Changing a nanobody against Methanocella acylphosphatase

The target is acylphosphatase from Methanocella: MKAVDVLISGRVQKVGYRAFTRKNALLLGIKGYVENMPDGKVHAVLEGDDHQIDKLLELLRQGPVVSQVRDIKVTEIERAGHQGFEVR

The starting nanobody, numbered sequentially along its chain: QVQLQESGGGLVQAGGSLRLSCTASGRISSVYLFGWFRQAPGKEREFVATVLWSSGRTDYADSVKGRFTISRDNAKNTVYLQMNSLKPEDTAVYYCAASNRLTTRRPENFDYWGQGTQVTVSS

Predicted starting complex, target first:
């Protein structure tokens, strides 16, 4: 079990990225949230099994069809005990 | 932190092959992407290849695609660069690098670097 802060850059807003993230997080049993940032990036907090987080990160690198992911930065954080996965 | 140590450099004739290795130690769970960069005298450090530690997904510079293969062995904490059909233009110091990013070709996005290993391709 771990928690990570994820910052995603590129053409990642207004392309269904947050919905894509929530769908895959739920399928993988990952808790946390995803949100659009004012600077055009997408930010996510992912909390769950280490292996399932790695799977979700690979999916986020691809993104939905119309997205263009330039960069994903991952930083370990303390778990906060998220109960579900929400779009904020 | 993460420490990286390269090996396998040397002198080889044009058309030959060489295999570089990079052994990682330390807090490897904090990094996600491993790569090779190279720097010829008087030039900037340039991207060669990357491999995603978890999946083995690769990315290559156009100048090496089809000739070089990056791979990793998670059990040995080792990344490899198989270099085939070597050209004099491939002569450089080759650096292993690691990043907490999943996709990047830019040297400034890699936080950990090896000391480098010299590859010299003679005509």

All structures and binding effects here are computed, so however plausible they seem, none has been measured.

What happens when the starting nanobody takes R27M and L102G together? The mutant is predicted to bind much worse. R27, in CDR1, forms a salt bridge with the target's E76, while L102, in CDR3, rests against the target's L57 and I72 and shares a backbone hydrogen bond with I72. Methionine has no charge and glycine no side chain, so either change could be responsible. The mutant cannot be placed reliably on the target.

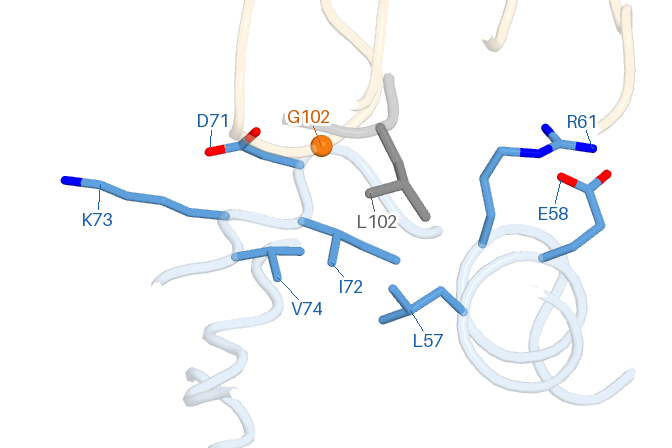
L102G laid onto the earlier pose near target L57, I72 and V74, with the old side chain gray, the new one orange and target residues blue. Here and below, any dashes link polar atoms that lie close in one sampled model; only those that persist from model to model count as bonds in the text.

How does L52P, in CDR2, fare? It is predicted to impair binding severely. L52 only grazes the target's E58, so contacts explain little, and the mutant has no dependable bound structure. Proline restricts the backbone and may distort the loop.

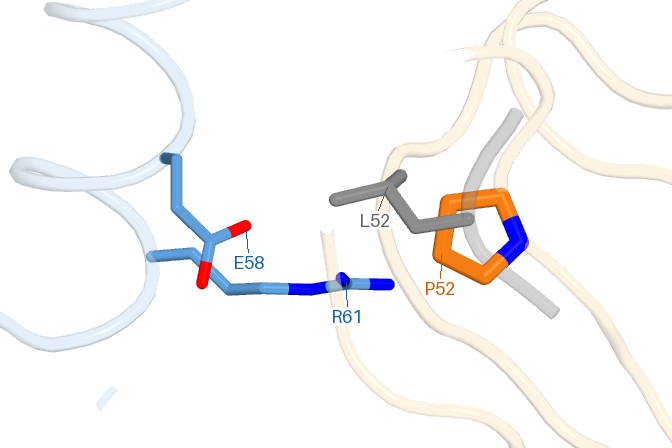
L52P beside target E58 and R61.

What about S54T with L102F? This pair is predicted to bind worse. The nanobody's S54, in CDR2, lies against the target's helical D54, and L102 meets target L57 and I72. Both replacements add bulk and might crowd their neighbors, but the mutant's position is uncertain and the two effects cannot be separated.

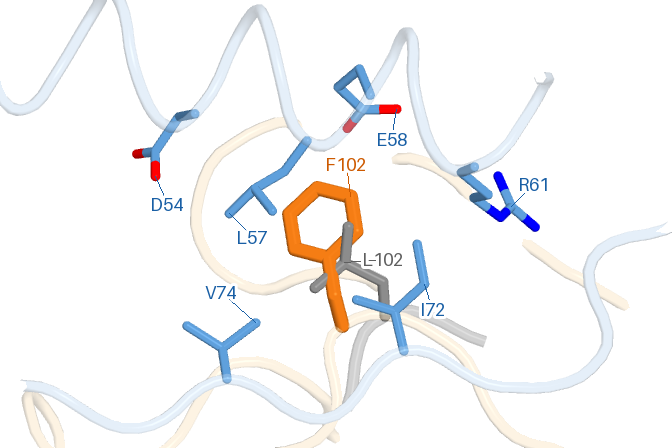
L102F near target L57, I72 and V74.

Does L52H play out differently from proline? It too is predicted to bind far worse, with no trustworthy placement. Leucine's faint touch on target E58 hardly accounts for that. A polar ring may be a poor substitute for its hydrocarbon shape in supporting CDR2.

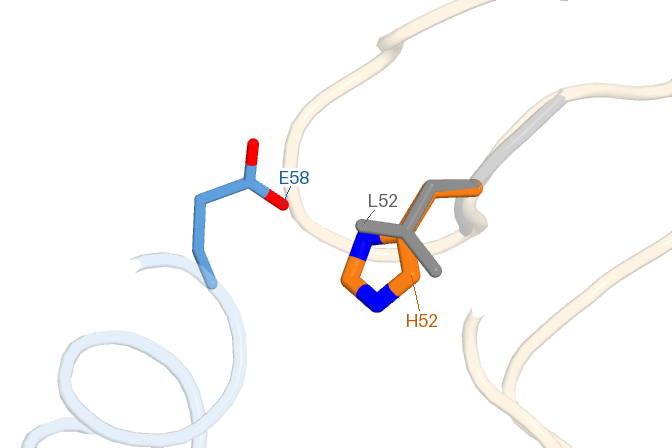
L52H laid onto the earlier pose, next to target E58.

What does R101N do in CDR3? A large loss of binding is predicted. R101 lies along the target's D71 and K73, forming a salt bridge with the first while sitting near the positive charge of the second. Short, neutral asparagine gives up the salt bridge and probably some packing, though the model is too unsure of the complex to show it.

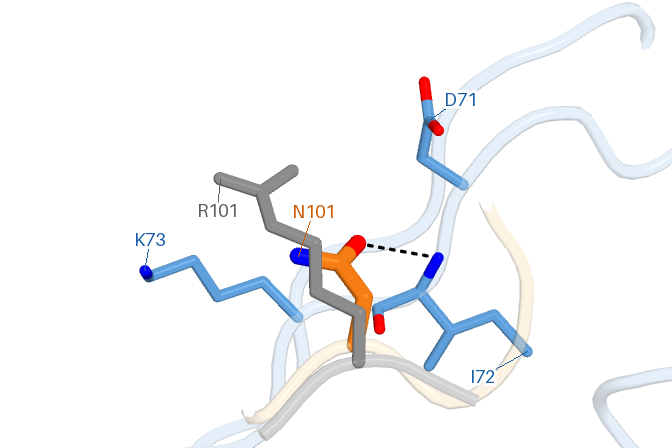
R101N by target D71, I72 and K73.

And R101K, which keeps the charge? Lysine is also predicted to impair binding greatly, and again the binding position is unclear. Positive charge near target D71 is apparently not enough. Arginine's flat end group may lie against D71 and K73 in a way that lysine's amine cannot.

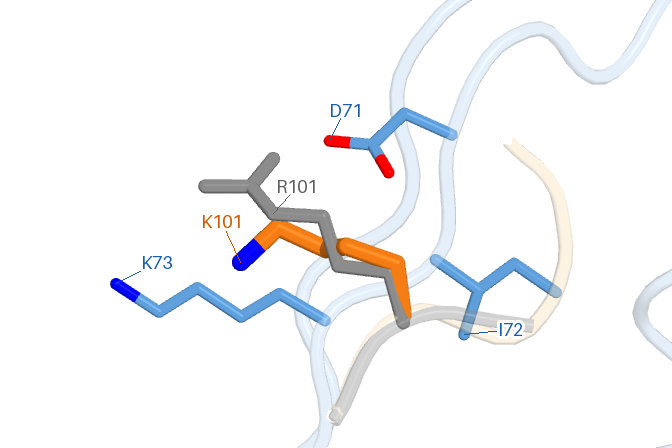
R101K laid onto the earlier pose, with target D71, I72 and K73.

What comes of combining Y32E and S99T? The mutant is predicted to bind much worse and cannot be positioned with confidence. Y32, in CDR1, hydrogen bonds to the target's K2 and covers its L57 and V74, whereas S99, in CDR3, makes no consistent contact. Putting a charge against those nonpolar residues is a plausible cause, but S99T may contribute.

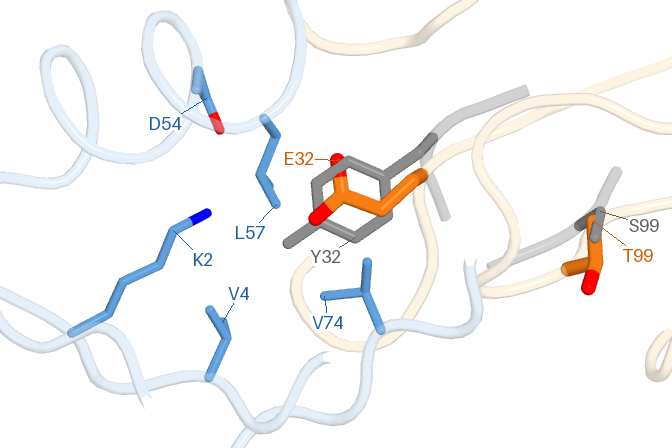
Y32E and S99T, with target K2, L57 and V74.

How about Y32L alongside N100W? Binding is predicted to be far worse, with no reliable arrangement of the two proteins. Besides removing tyrosine's ring, this mutant alters a CDR3 residue that hydrogen bonds to the backbone of target V74 through both its own backbone and its side chain. Bulky tryptophan is unlikely to reproduce that side-chain bond.

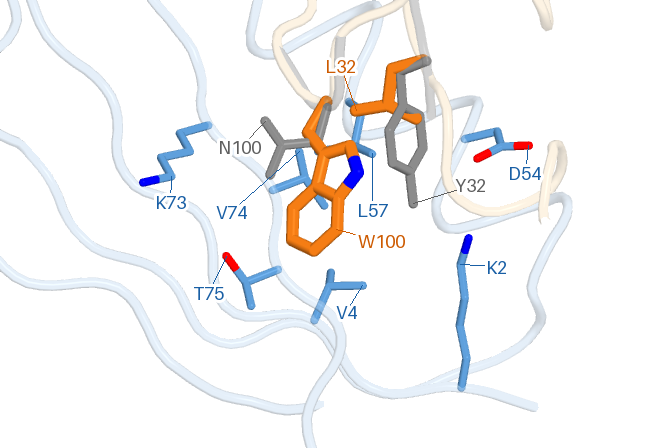
N100W and Y32L laid onto the earlier pose, near target K2, L57, K73 and V74.

What does Y32L do alone? It is predicted to impair binding heavily even with N100 intact, so the previous result says little about tryptophan. Leucine is nonpolar enough for target L57 and V74, but it is shorter than tyrosine and cannot hydrogen bond to K2. Its actual contacts remain unresolved.

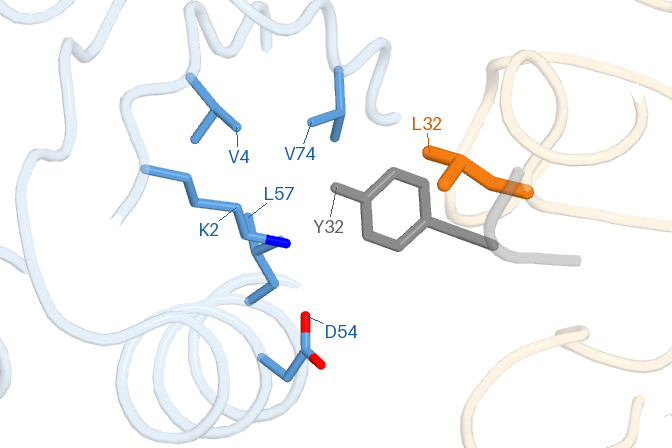
Y32L facing target K2, L57 and V74.

Where do Y32V and R57Y lead together? They give another mutant predicted to bind much worse, with an uncertain structure. Valine offers still less reach at position 32. The nanobody's R57, in CDR2, forms a salt bridge with target E58 and leans on the like-charged R61, and tyrosine cannot keep that bridge. Either change could matter, and the starting design remains the current lead.

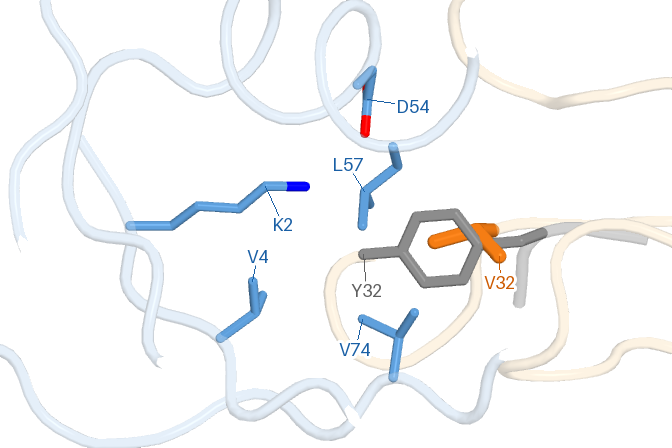
Y32V near target K2, L57 and V74.

What if CDR3 takes R101H and L102M at once? This mutant is predicted to bind much better and becomes the current lead, so both changes carry forward. H101 still lies against target D71 and K73, with a hydrogen bond to D71 replacing the salt bridge. M102 keeps leucine's contacts with target L57 and I72, including the backbone hydrogen bond, and also reaches V74.

Histidine is flat, like the end of arginine, but mostly neutral, so it may preserve the packing while easing repulsion from K73. Neutrality alone cannot be the explanation, given asparagine's result. Flexible methionine probably fills the nonpolar patch more fully. Neither change was tested alone, so the gain belongs to the pair.

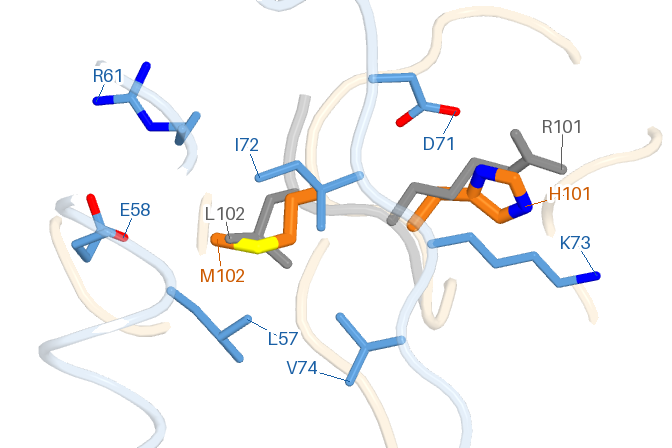
L102M and R101H among target L57, D71, I72, K73 and V74.

How does the current lead respond to L52V? It is predicted to bind far worse. L52 brushes target E58 and R61, while valine brushes only E58. Elsewhere, the nanobody's S55 gains a hydrogen bond to E58, but M102 loses touch with target V74. Together with proline and histidine, this suggests that leucine's shape helps position the binding loops.

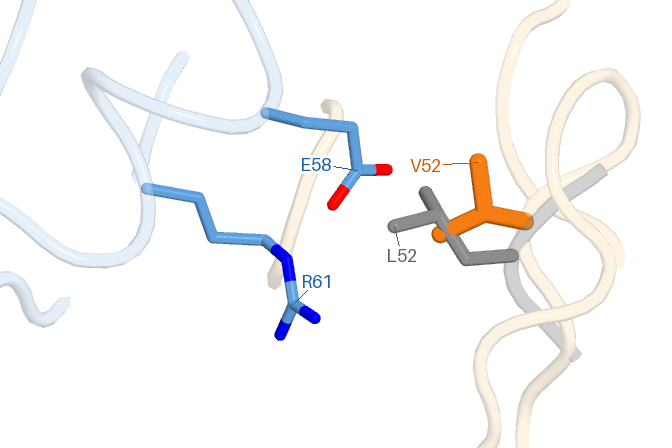
L52V next to target E58 and R61.

What is the effect of S55N, in CDR2? The change is predicted to impair binding. Serine scarcely meets target E58, whereas asparagine hydrogen bonds to it, so the contacts do not explain the loss. An exposed hydrogen bond competes with water and need not bring a net gain.

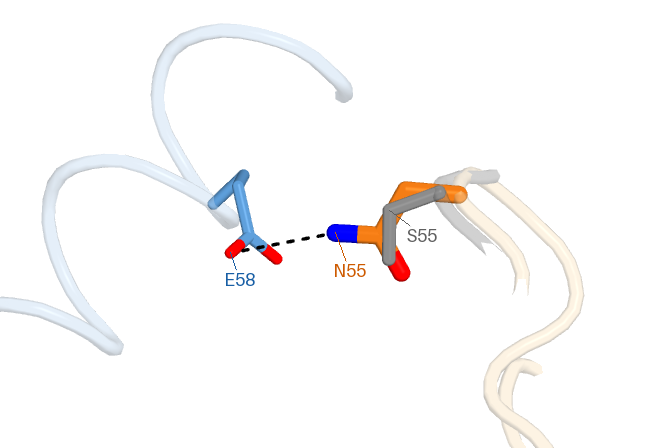
S55N beside target E58.

How does R57H turn out? It is predicted to improve binding, and it joins H101 and M102 in the current lead. Before the change, the nanobody's R57 presses against target R61, one positive charge beside another. Histidine keeps that packing and adds a hydrogen bond to R61, probably while relieving the repulsion. The nanobody's L52 and T103 now settle against R61 too, and T103 gains a hydrogen bond to the backbone of target R70.

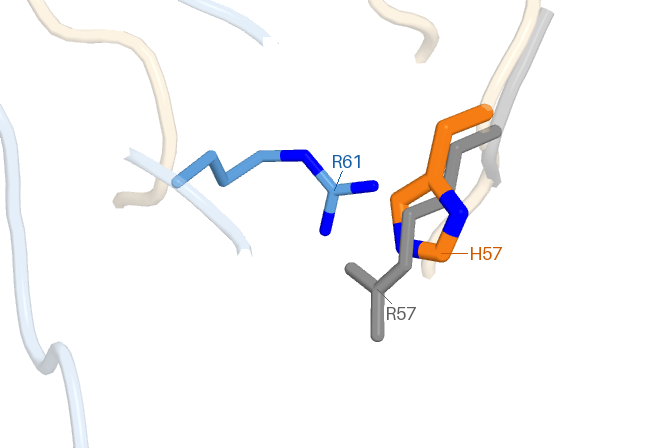
R57H alongside target R61.

What happens with M102Y? The mutant is predicted to bind much worse. Tyrosine keeps the contacts with target L57 and I72, including the backbone hydrogen bond, but trades V74 for E58 and R61, and the nanobody shifts. R27 loses its salt bridge with target E76, L52 comes off R61, and N100 loses its backbone pairing with V74. The rigid ring seems too large to fit without displacing the rest, which would also be consistent with the earlier phenylalanine mutant.

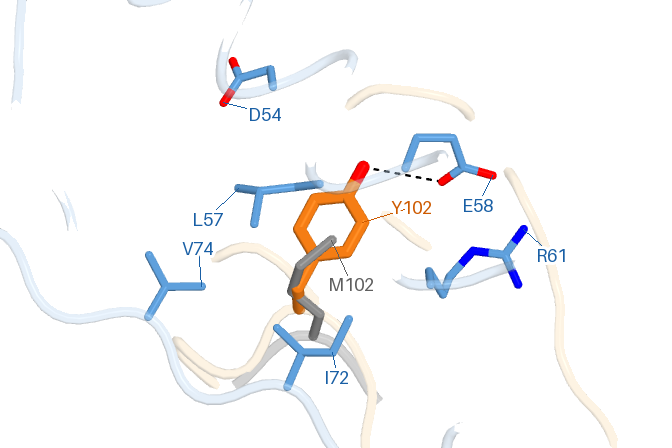
M102Y among target L57, E58, R61, I72 and V74.

How does the current lead take Y32M? Methionine here is predicted to impair binding. It still touches target V74 but loses tyrosine's contact with L57 and its hydrogen bond to K2. As with leucine, a nonpolar side chain seems to do only part of the job of a ring tipped with a hydroxyl.

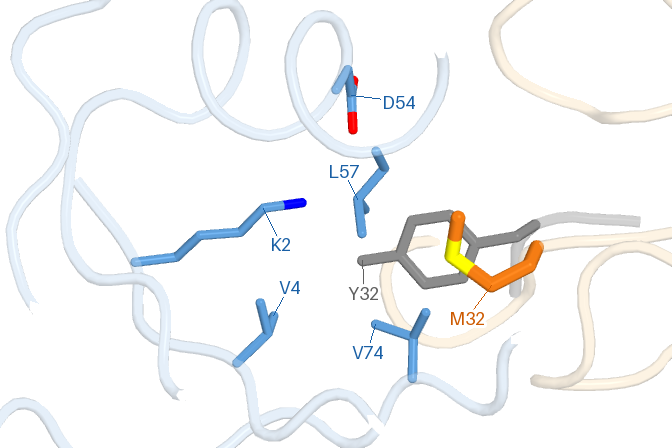
Y32M near target K2, L57 and V74.

The best design overall carries R57H, R101H and L102M. It is predicted to bind much better than the starting nanobody, with a confidently modelled interface.

Its sequence is: QVQLQESGGGLVQAGGSLRLSCTASGRISSVYLFGWFRQAPGKEREFVATVLWSSGHTDYADSVKGRFTISRDNAKNTVYLQMNSLKPEDTAVYYCAASNHMTTRRPENFDYWGQGTQVTVSS

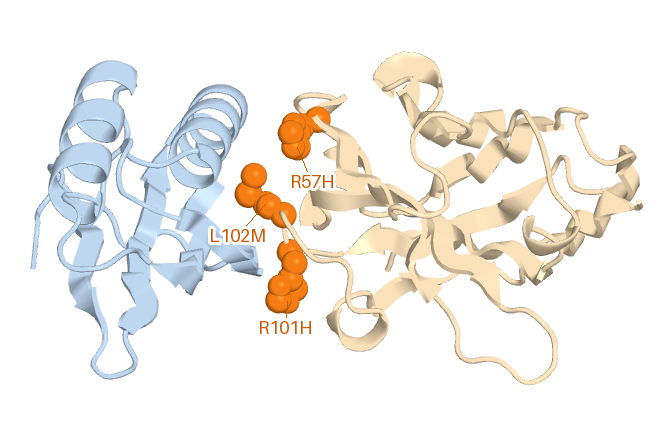
The whole final complex, with the target pale blue, the nanobody pale orange and the side chains that differ from the start as orange spheres.

The predictions favor a binder that runs CDR3 along the target's strand from R70 to V74. N100 and M102 pair with the backbone of target V74 and I72, while T103 hydrogen bonds to target R70 and D71. The nonpolar patch of target L57, I72 and V74 suits flexible methionine at binder position 102, and tyrosine at position 32 covers L57 and V74 while reaching K2.

Near the target's K73 and R61, the predictions favor histidines at binder positions 101 and 57, which pack and hydrogen bond with little positive charge, although H101's benefit is seen only together with M102. Leucine is preferred at position 52, against R61. At the edges, the binder's R27 pairs with target E76 and its S54 touches target D54, though neither was changed alone.

The changes to avoid, on these predictions, are replacing Y32 or L52, putting a bulky ring at 102, using lysine or asparagine at 101, and swapping S55 for asparagine to gain a hydrogen bond with target E58.